Side-chain replacements in a minibinder for a YCII-related domain

The target is a YCII-related domain-containing protein from Actinomycetota, or possibly one domain of it: MAQFLITYHGMGHPTPEMMEASRQAFFSWVETTGGAVTDPGAPVNFVAQLAAGEPAPAAEIAGYTIIQAESLDAARALLAEHPFIARGGTLQISECLGV

The starting binder has 89 residues and three helices: GEGEVRRLARLVERLTRRYARLVRQGEVDPLTDFTLIFVSLHGYRLQKARTREEAEFYARNLRGLLAIFAAMLDEDARAQEARRRAAGQ

Predicted structure:
Amino acid sequence: MAQFLITYHGMGHPTPEMMEASRQAFFSWVETTGGAVTDPGAPVNFVAQLAAGEPAPAAEIAGYTIIQAESLDAARALLAEHPFIARGGTLQISECLGV
Amino acid sequence: GEGEVRRLARLVERLTRRYARLVRQGEVDPLTDFTLIFVSLHGYRLQKARTREEAEFYARNLRGLLAIFAAMLDEDARAQEARRRAAGQ
Repeated sequence: MAQFLITYHGMGHPTPEMMEASRQAFFSWVETTGGAVTDPGAPVNFVAQLAAGEPAPAAEIAGYTIIQAESLDAARALLAEHPFIARGGTLQISECLGV
Repeated sequence: GEGEVRRLARLVERLTRRYARLVRQGEVDPLTDFTLIFVSLHGYRLQKARTREEAEFYARNLRGLLAIFAAMLDEDARAQEARRRAAGQ
């Protein structure tokens, strides 16, 4: 069993119909995969950088969630139907090494 | 305890209904919709929590998220009202 840090990128511009359908799809996704969520996470806002010199390039993130899965393939399967993707967002998947 | 879990669940339901109304009425900030994902996940995990420690973690986070979500809904409502007044001129 491995831990994966999921970061949310973008926001999409869902229509009202998409927002209602997305909410219903999200409850369904939570019922089938919510047990794999080890930290539901939070929305985040970029507020500062610290560096000795020029900051390294970084993608802005809008939020995070942590999940557990047997492998990357299993993590991708759990996330494939995540409603954030359907509304135009992107999920970045990072394996937490050693934990 | 159980009383707080029920209060938080009712608040999630109430604010989610308010969100649905605002979406039907007009534009809402995408951040408001995005925040609902985390409100929903914490609400689900709180209701399924098996230990006091888990319940306290999700309830604490959910209280903070609901405060932010309520504030976002208020701002969306004010923005929609301002647009309706401008359009009614």

The site includes a target helix carrying Met19, Arg23, Phe26 and Val30, a loop running through Pro40 and Pro43, and nearby Tyr8, Met11, Phe84 and Arg87. The binder meets it mainly with helix 2. All structures and changes in binding here come from computation, not measurement.

Each trial is compared with the parent, the best design so far. Residues belong to the binder unless assigned to the target.

1. In helix 2, Leu31 grazes target Met11 and Gly43 has no steady contact. What consequence do methionine in place of Leu31 and leucine in place of Gly43 have? Predicted binding becomes stronger, and both are carried forward. Met31 settles against target Met11, while Leu43 finds no steady partner. Flexible methionine may fit better, and leucine may stabilize the helix, but neither replacement is tested alone.

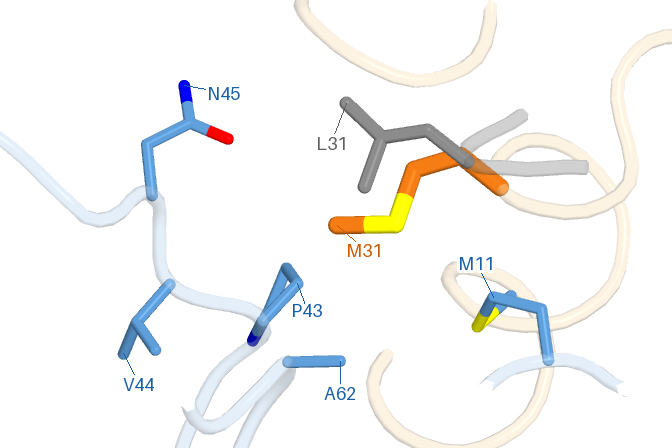
Methionine in place of Leu31 near target Met11 and Pro43, with the old side chain gray, the new one orange and target residues blue. Each close-up shows one of several predicted models, with close polar atoms joined by dashes; the discussion ignores those that don't recur across predictions.

2. Leu36 rests on target Arg23, and Phe38 on target Tyr8, Gly41, Ala42 and Pro43. Do arginine in place of Leu36 and glutamate in place of Phe38 affect binding? They seem to: predicted binding weakens greatly, and the parent stays. The variant cannot be placed reliably, so its contacts are unknown. Repulsion from target Arg23 and burial of glutamate's charge are both plausible causes.

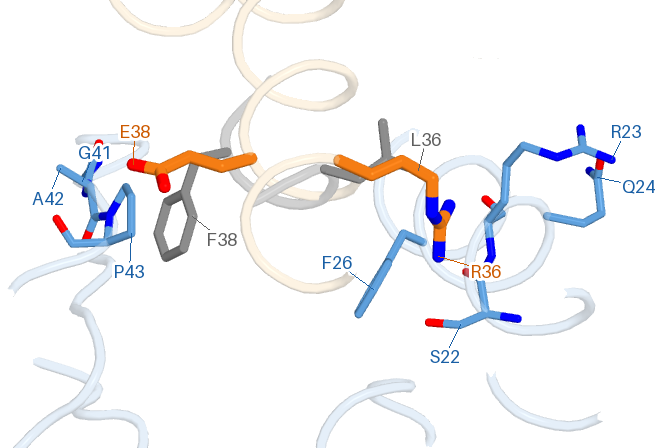
Arginine in place of Leu36 and glutamate in place of Phe38, overlaid on the parent's pose near target Arg23, Phe26 and Pro43.

3. Pro30 touches target Met11, while Phe34 nestles among target Tyr8, Met11, Pro43, Ala62, Gly63 and Phe84. With glutamate in place of Pro30 and glutamine in place of Phe34, is predicted binding stronger or weaker? Much weaker. Glu30 adds a hydrogen bond to the backbone of target Met11, but Gln34 retains only target Ala62 and Phe84. Taking a ring out of this largely nonpolar pocket is probably costly, though either replacement could contribute.

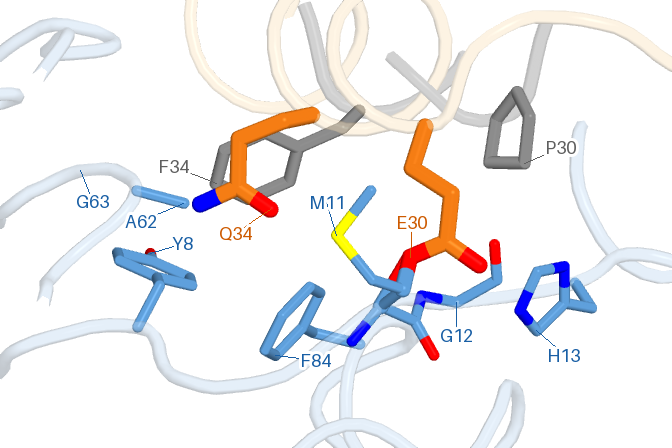
Glutamate in place of Pro30 and glutamine in place of Phe34, near target Tyr8, Met11 and Phe84.

4. In the parent, Leu41 of helix 2 meets target Val30, Val37 and Pro40. What is the call on isoleucine in place of Leu41: keep, cut or indifferent? Keep; predicted binding improves, making this the parent. Ile41 lies against target Phe26, Val30 and Pro40, while target Arg23 gains a hydrogen bond from Tyr19 and a salt bridge from Asp33. The different branching may seat the helix more favorably.

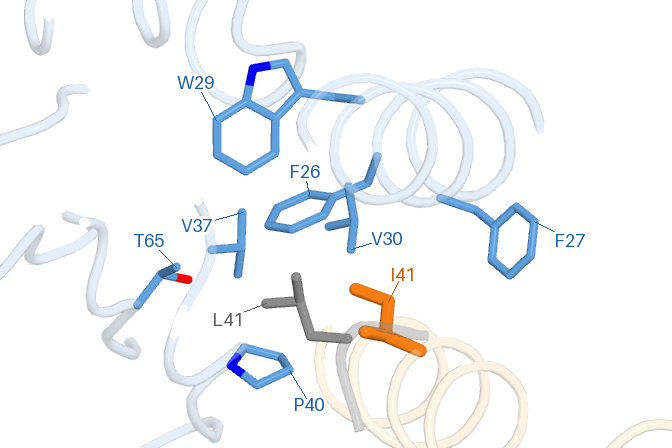
Isoleucine in place of Leu41, near target Phe26, Val30 and Pro40.

5. Ile41 contacts target Phe26, Val30 and Pro40, whereas Gly64 in helix 3 has no steady partner. What follows from alanine in place of Ile41 and proline in place of Gly64? Predicted binding becomes weaker. Ala41 falls short of target Val30, and both recent bonds to target Arg23 disappear. Lost packing, a helix strained by proline, or both may be responsible.

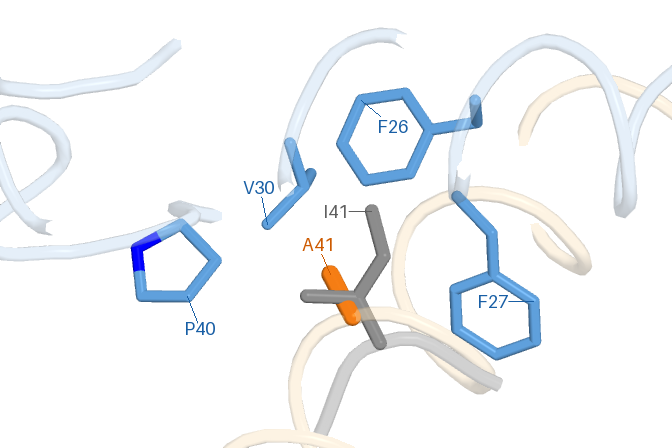
Alanine in place of Ile41, near target Phe26, Val30 and Pro40.

6. Ile37 touches target Arg23 and Phe26, and His42 touches target Pro40. Do tyrosine in place of Ile37 and serine in place of His42 affect predicted binding? They don't appear to, and the parent stays. Tyr37 hydrogen-bonds to target Tyr8 and His82 and lies against target Phe26 and Trp29, while Ser42 still meets target Pro40. The cost of stripping water from tyrosine's hydroxyl may cancel the gains.

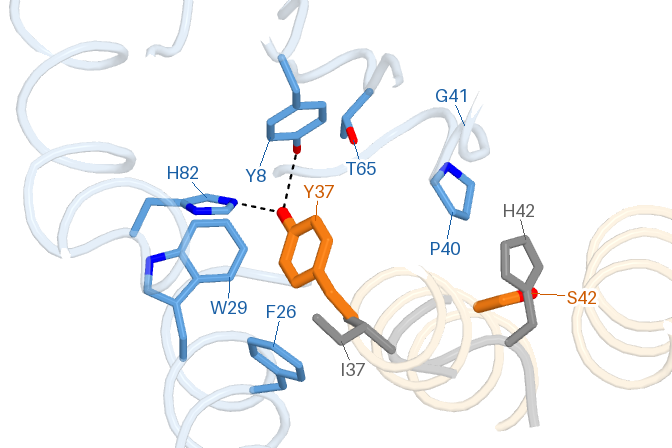
Tyrosine in place of Ile37 and serine in place of His42, near target Tyr8, Pro40 and His82.

7. Ala87, near the end of helix 3, makes no lasting target contact. With serine in place of Ala87, is predicted binding stronger or weaker? Neither; it is about equal, and alanine stays. Serine makes no lasting contact either, presumably because it sits too far from the interface.

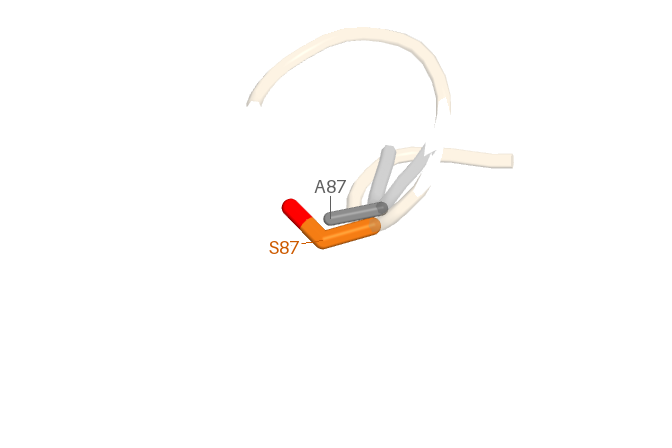
Serine in place of Ala87, with no target residue close enough to draw.

8. Ile41 contacts target Phe26, Val30 and Pro40, and Arg45 hydrogen-bonds to the target backbone at Gly34 and Val37. Leucine in place of Ile41 with proline in place of Arg45: keep, cut or indifferent? Keep; computed binding improves, and both enter the parent. Leu41 now meets target Phe26 and Trp29, and Pro45 rests on target Val30. Since leucine fared worse than isoleucine earlier, the preference at 41 may depend on its neighbor, or compact proline may outweigh a cost there.

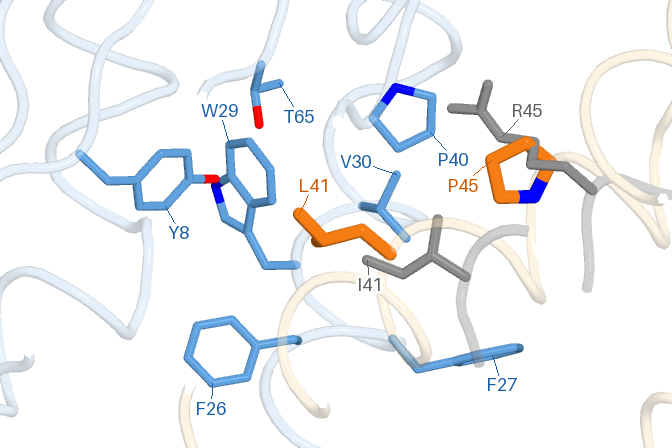
Leucine in place of Ile41 and proline in place of Arg45, near target Phe26, Trp29 and Val30.

9. Tyr44 covers target Phe27, Val30 and Glu31, while Asn61 in helix 3 brushes target Asp39. What consequence do arginine in place of Tyr44 and arginine in place of Asn61 have? Predicted binding becomes far weaker. Arg44 forms a salt bridge with target Glu31, and Arg61 pairs with target Asp39 and hydrogen-bonds to the backbone of target Gly41. However, the tyrosine packing is gone, and Ser40 and Leu41 lose target Phe26. The charge pairs probably cannot repay that nonpolar contact.

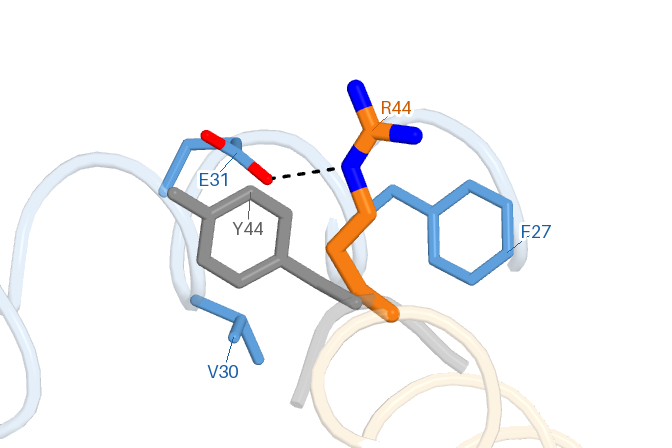
Arginine in place of Tyr44, near target Phe27, Val30 and Glu31.

10. Leu41 sits against target Phe26 and Trp29. Does tryptophan in place of Leu41 affect binding? It seems to: modelled binding weakens sharply. Trp41 keeps both partners and adds target Val30, Val37, Pro40, Thr65 and His82, but helix 1 loses contacts with target Met19 and Arg23. The bulky ring may shift the binder, so touching more residues need not mean fitting better.

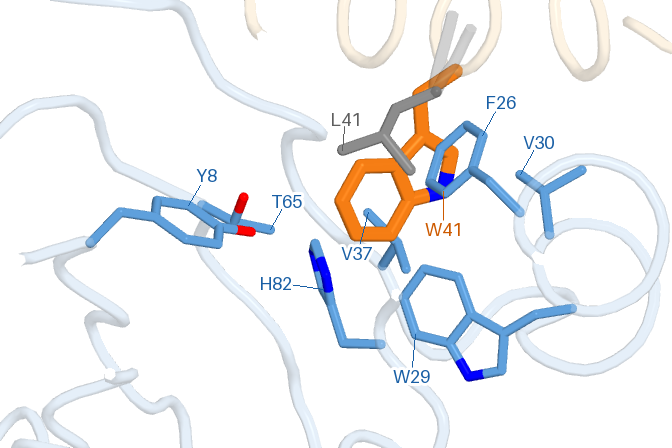
Tryptophan in place of Leu41, near target Phe26, Trp29 and His82.

11. Ser40 in helix 2 touches target Arg23 and Phe26. With methionine in place of Ser40, is predicted binding stronger or weaker? Neither; it is about equal, and serine stays. Met40 also reaches target Phe27, but the salt bridge between Arg24 and target Glu20 is lost. There seems to be room for a longer side chain, with gains and losses balancing.

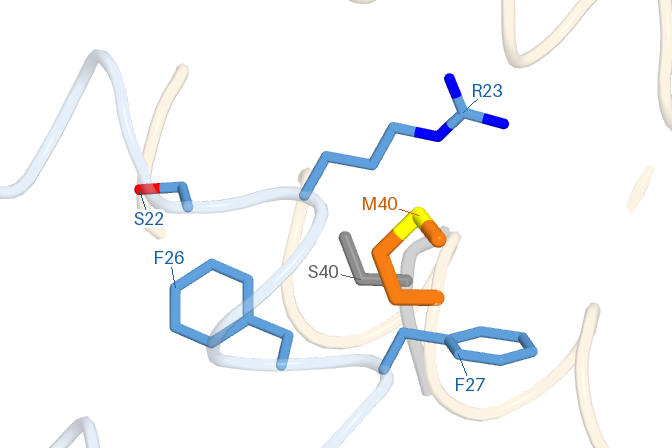
Methionine in place of Ser40, near target Arg23, Phe26 and Phe27.

12. Asp33, early in helix 2, forms a salt bridge with target Arg87. Glycine in place of Asp33: keep, cut or indifferent? Cut; predicted binding worsens greatly. Gly33 only skims target Phe26 and Arg87. Losing the charge pair is the likely cause, and glycine may also loosen the helix.

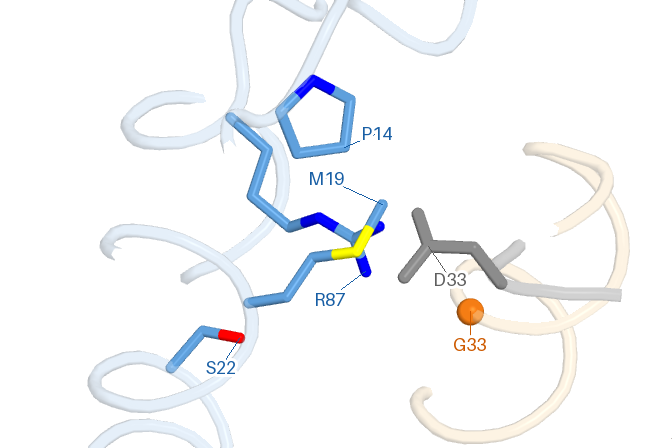
Glycine in place of Asp33, near target Met19, Ser22 and Arg87.

13. Leu41 meets target Phe26 and Trp29, and Tyr44 meets target Phe27, Val30 and Glu31. What follows from phenylalanine in place of Leu41 and histidine in place of Tyr44? Predicted binding becomes weaker. Phe41 adds target Val30, Pro40 and His82, while His44 keeps tyrosine's partners. Crowding at 41 would agree with the tryptophan result, but the smaller, more polar ring at 44 could also matter.

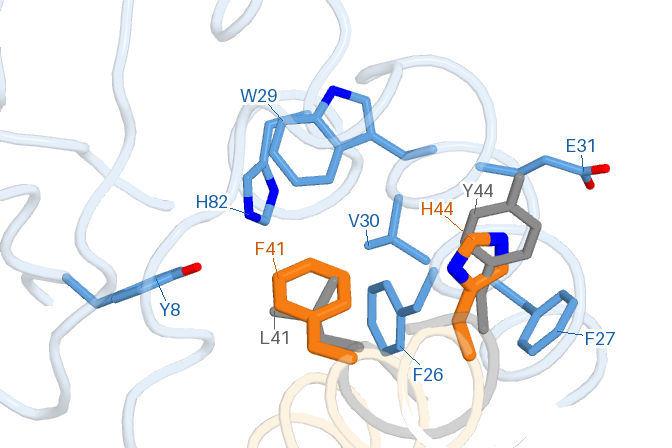
Phenylalanine in place of Leu41 and histidine in place of Tyr44, near target Phe26, Val30 and Glu31.

14. The parent's Asp33 pairs with target Arg87. Does glutamine in place of Asp33 affect binding? It seems to: computed binding weakens greatly. Gln33 touches target Met19 and hydrogen-bonds to target Ser22 and Arg87, but a neutral amide cannot form a salt bridge. Together with the glycine result, this suggests that the negative charge matters.

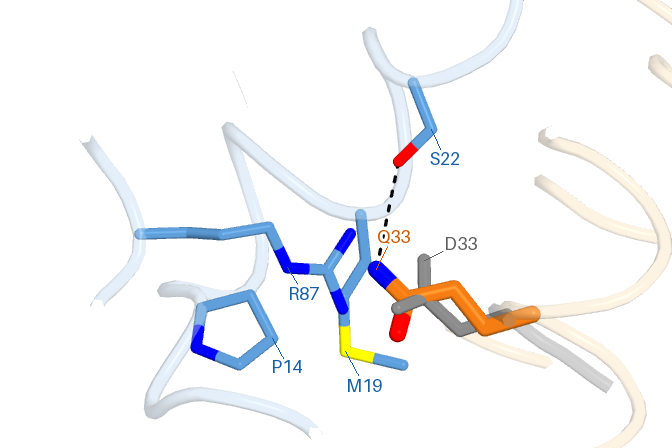
Glutamine in place of Asp33, near target Met19, Ser22 and Arg87.

15. Tyr19 in helix 1 leans on target Met19, and Leu41 on target Phe26 and Trp29. With alanine in place of both Tyr19 and Leu41, is predicted binding stronger or weaker? Far weaker. Ala19 scarcely reaches target Met19, Ala41 loses target Trp29, and Val12 and Thr16 let go of target Arg23. Both truncations probably leave gaps, though their shares cannot be separated.

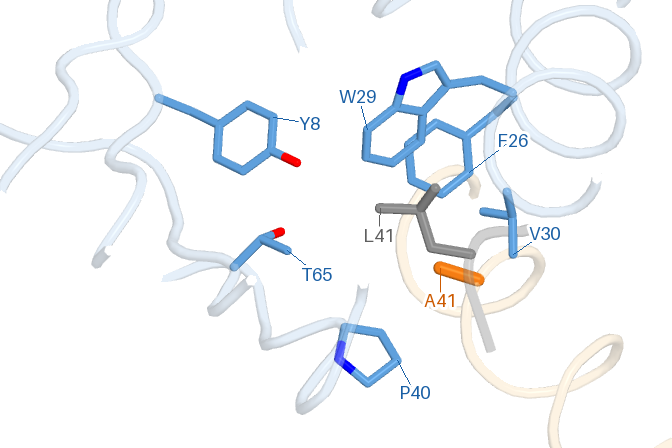
Alanine in place of Leu41, near target Phe26 and Trp29.

16. Ala20 in helix 1 grazes target Glu20, and Pro45 rests on target Val30. Histidine in place of Ala20 with tryptophan in place of Pro45: keep, cut or indifferent? Cut; predicted binding worsens. His20 presses against target Glu20, and Trp45 adds target Val37 and Pro40, yet Ile37 loses target Phe84 and Ser40 loses target Phe26. Bulk at the edges may disturb the center.

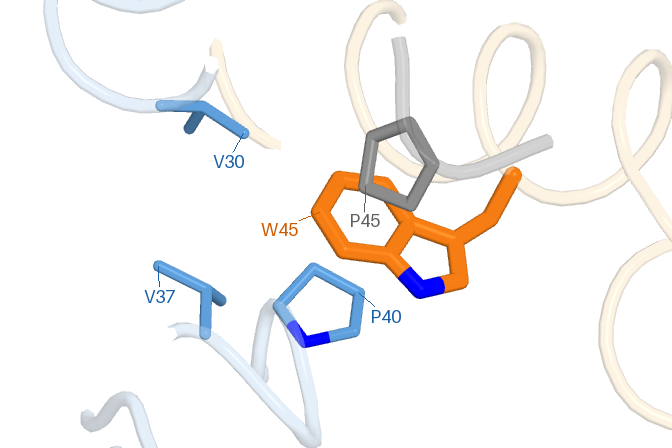
Tryptophan in place of Pro45, near target Val30, Val37 and Pro40.

17. Thr16 in helix 1 touches target Arg23, and Ser40 touches target Arg23 and Phe26. What consequence do lysine in place of Thr16 and glycine in place of Ser40 have? Predicted binding becomes weaker. Lys16 has no steady partner, and Gly40 merely brushes target Phe27. Lysine may be repelled by target Arg23, while glycine gives up packing and may soften the helix.

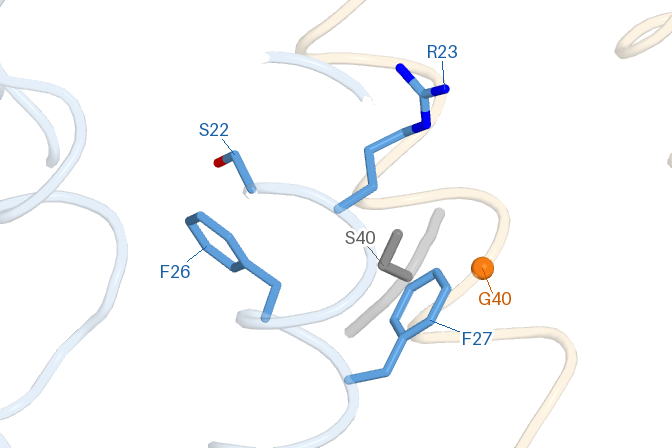
Glycine in place of Ser40, near target Arg23, Phe26 and Phe27.

The best design is that of trial 8, predicted to bind far better than the start. It has methionine in place of Leu31, leucine in place of Gly43 and proline in place of Arg45, with position 41 back at leucine.

Its sequence is: GEGEVRRLARLVERLTRRYARLVRQGEVDPMTDFTLIFVSLHLYPLQKARTREEAEFYARNLRGLLAIFAAMLDEDARAQEARRRAAGQ

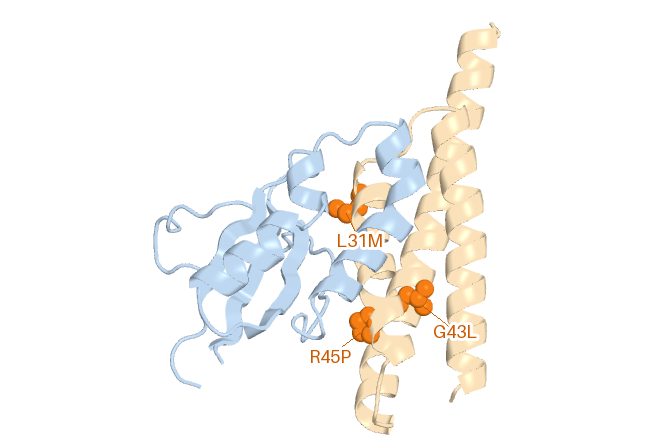
The final complex, with the target pale blue, the binder pale orange and side chains that differ from the start as orange spheres.

The predictions favor a largely nonpolar face on helix 2, with Phe34 and Phe38 against target Tyr8 and Pro43, Ile37 against target Phe26 and Phe84, and Tyr44 across target Phe27 and Val30. Variants with more polar residues at 34, 38 or 44 fare worse, although each carries a second replacement. Single replacements give firmer support for negatively charged aspartate at 33, facing target Arg87, and a medium-sized aliphatic side chain at 41, beside target Phe26.

Met31, Leu43 and Pro45 are favored in the combinations tried, and end up against target Met11, Phe27 and Val30 respectively. Helix 1 adds support along target Met19, Glu20 and Arg23. The predictions argue against neutralizing 33, putting a ring or alanine at 41, and trading aromatic packing for extra salt bridges.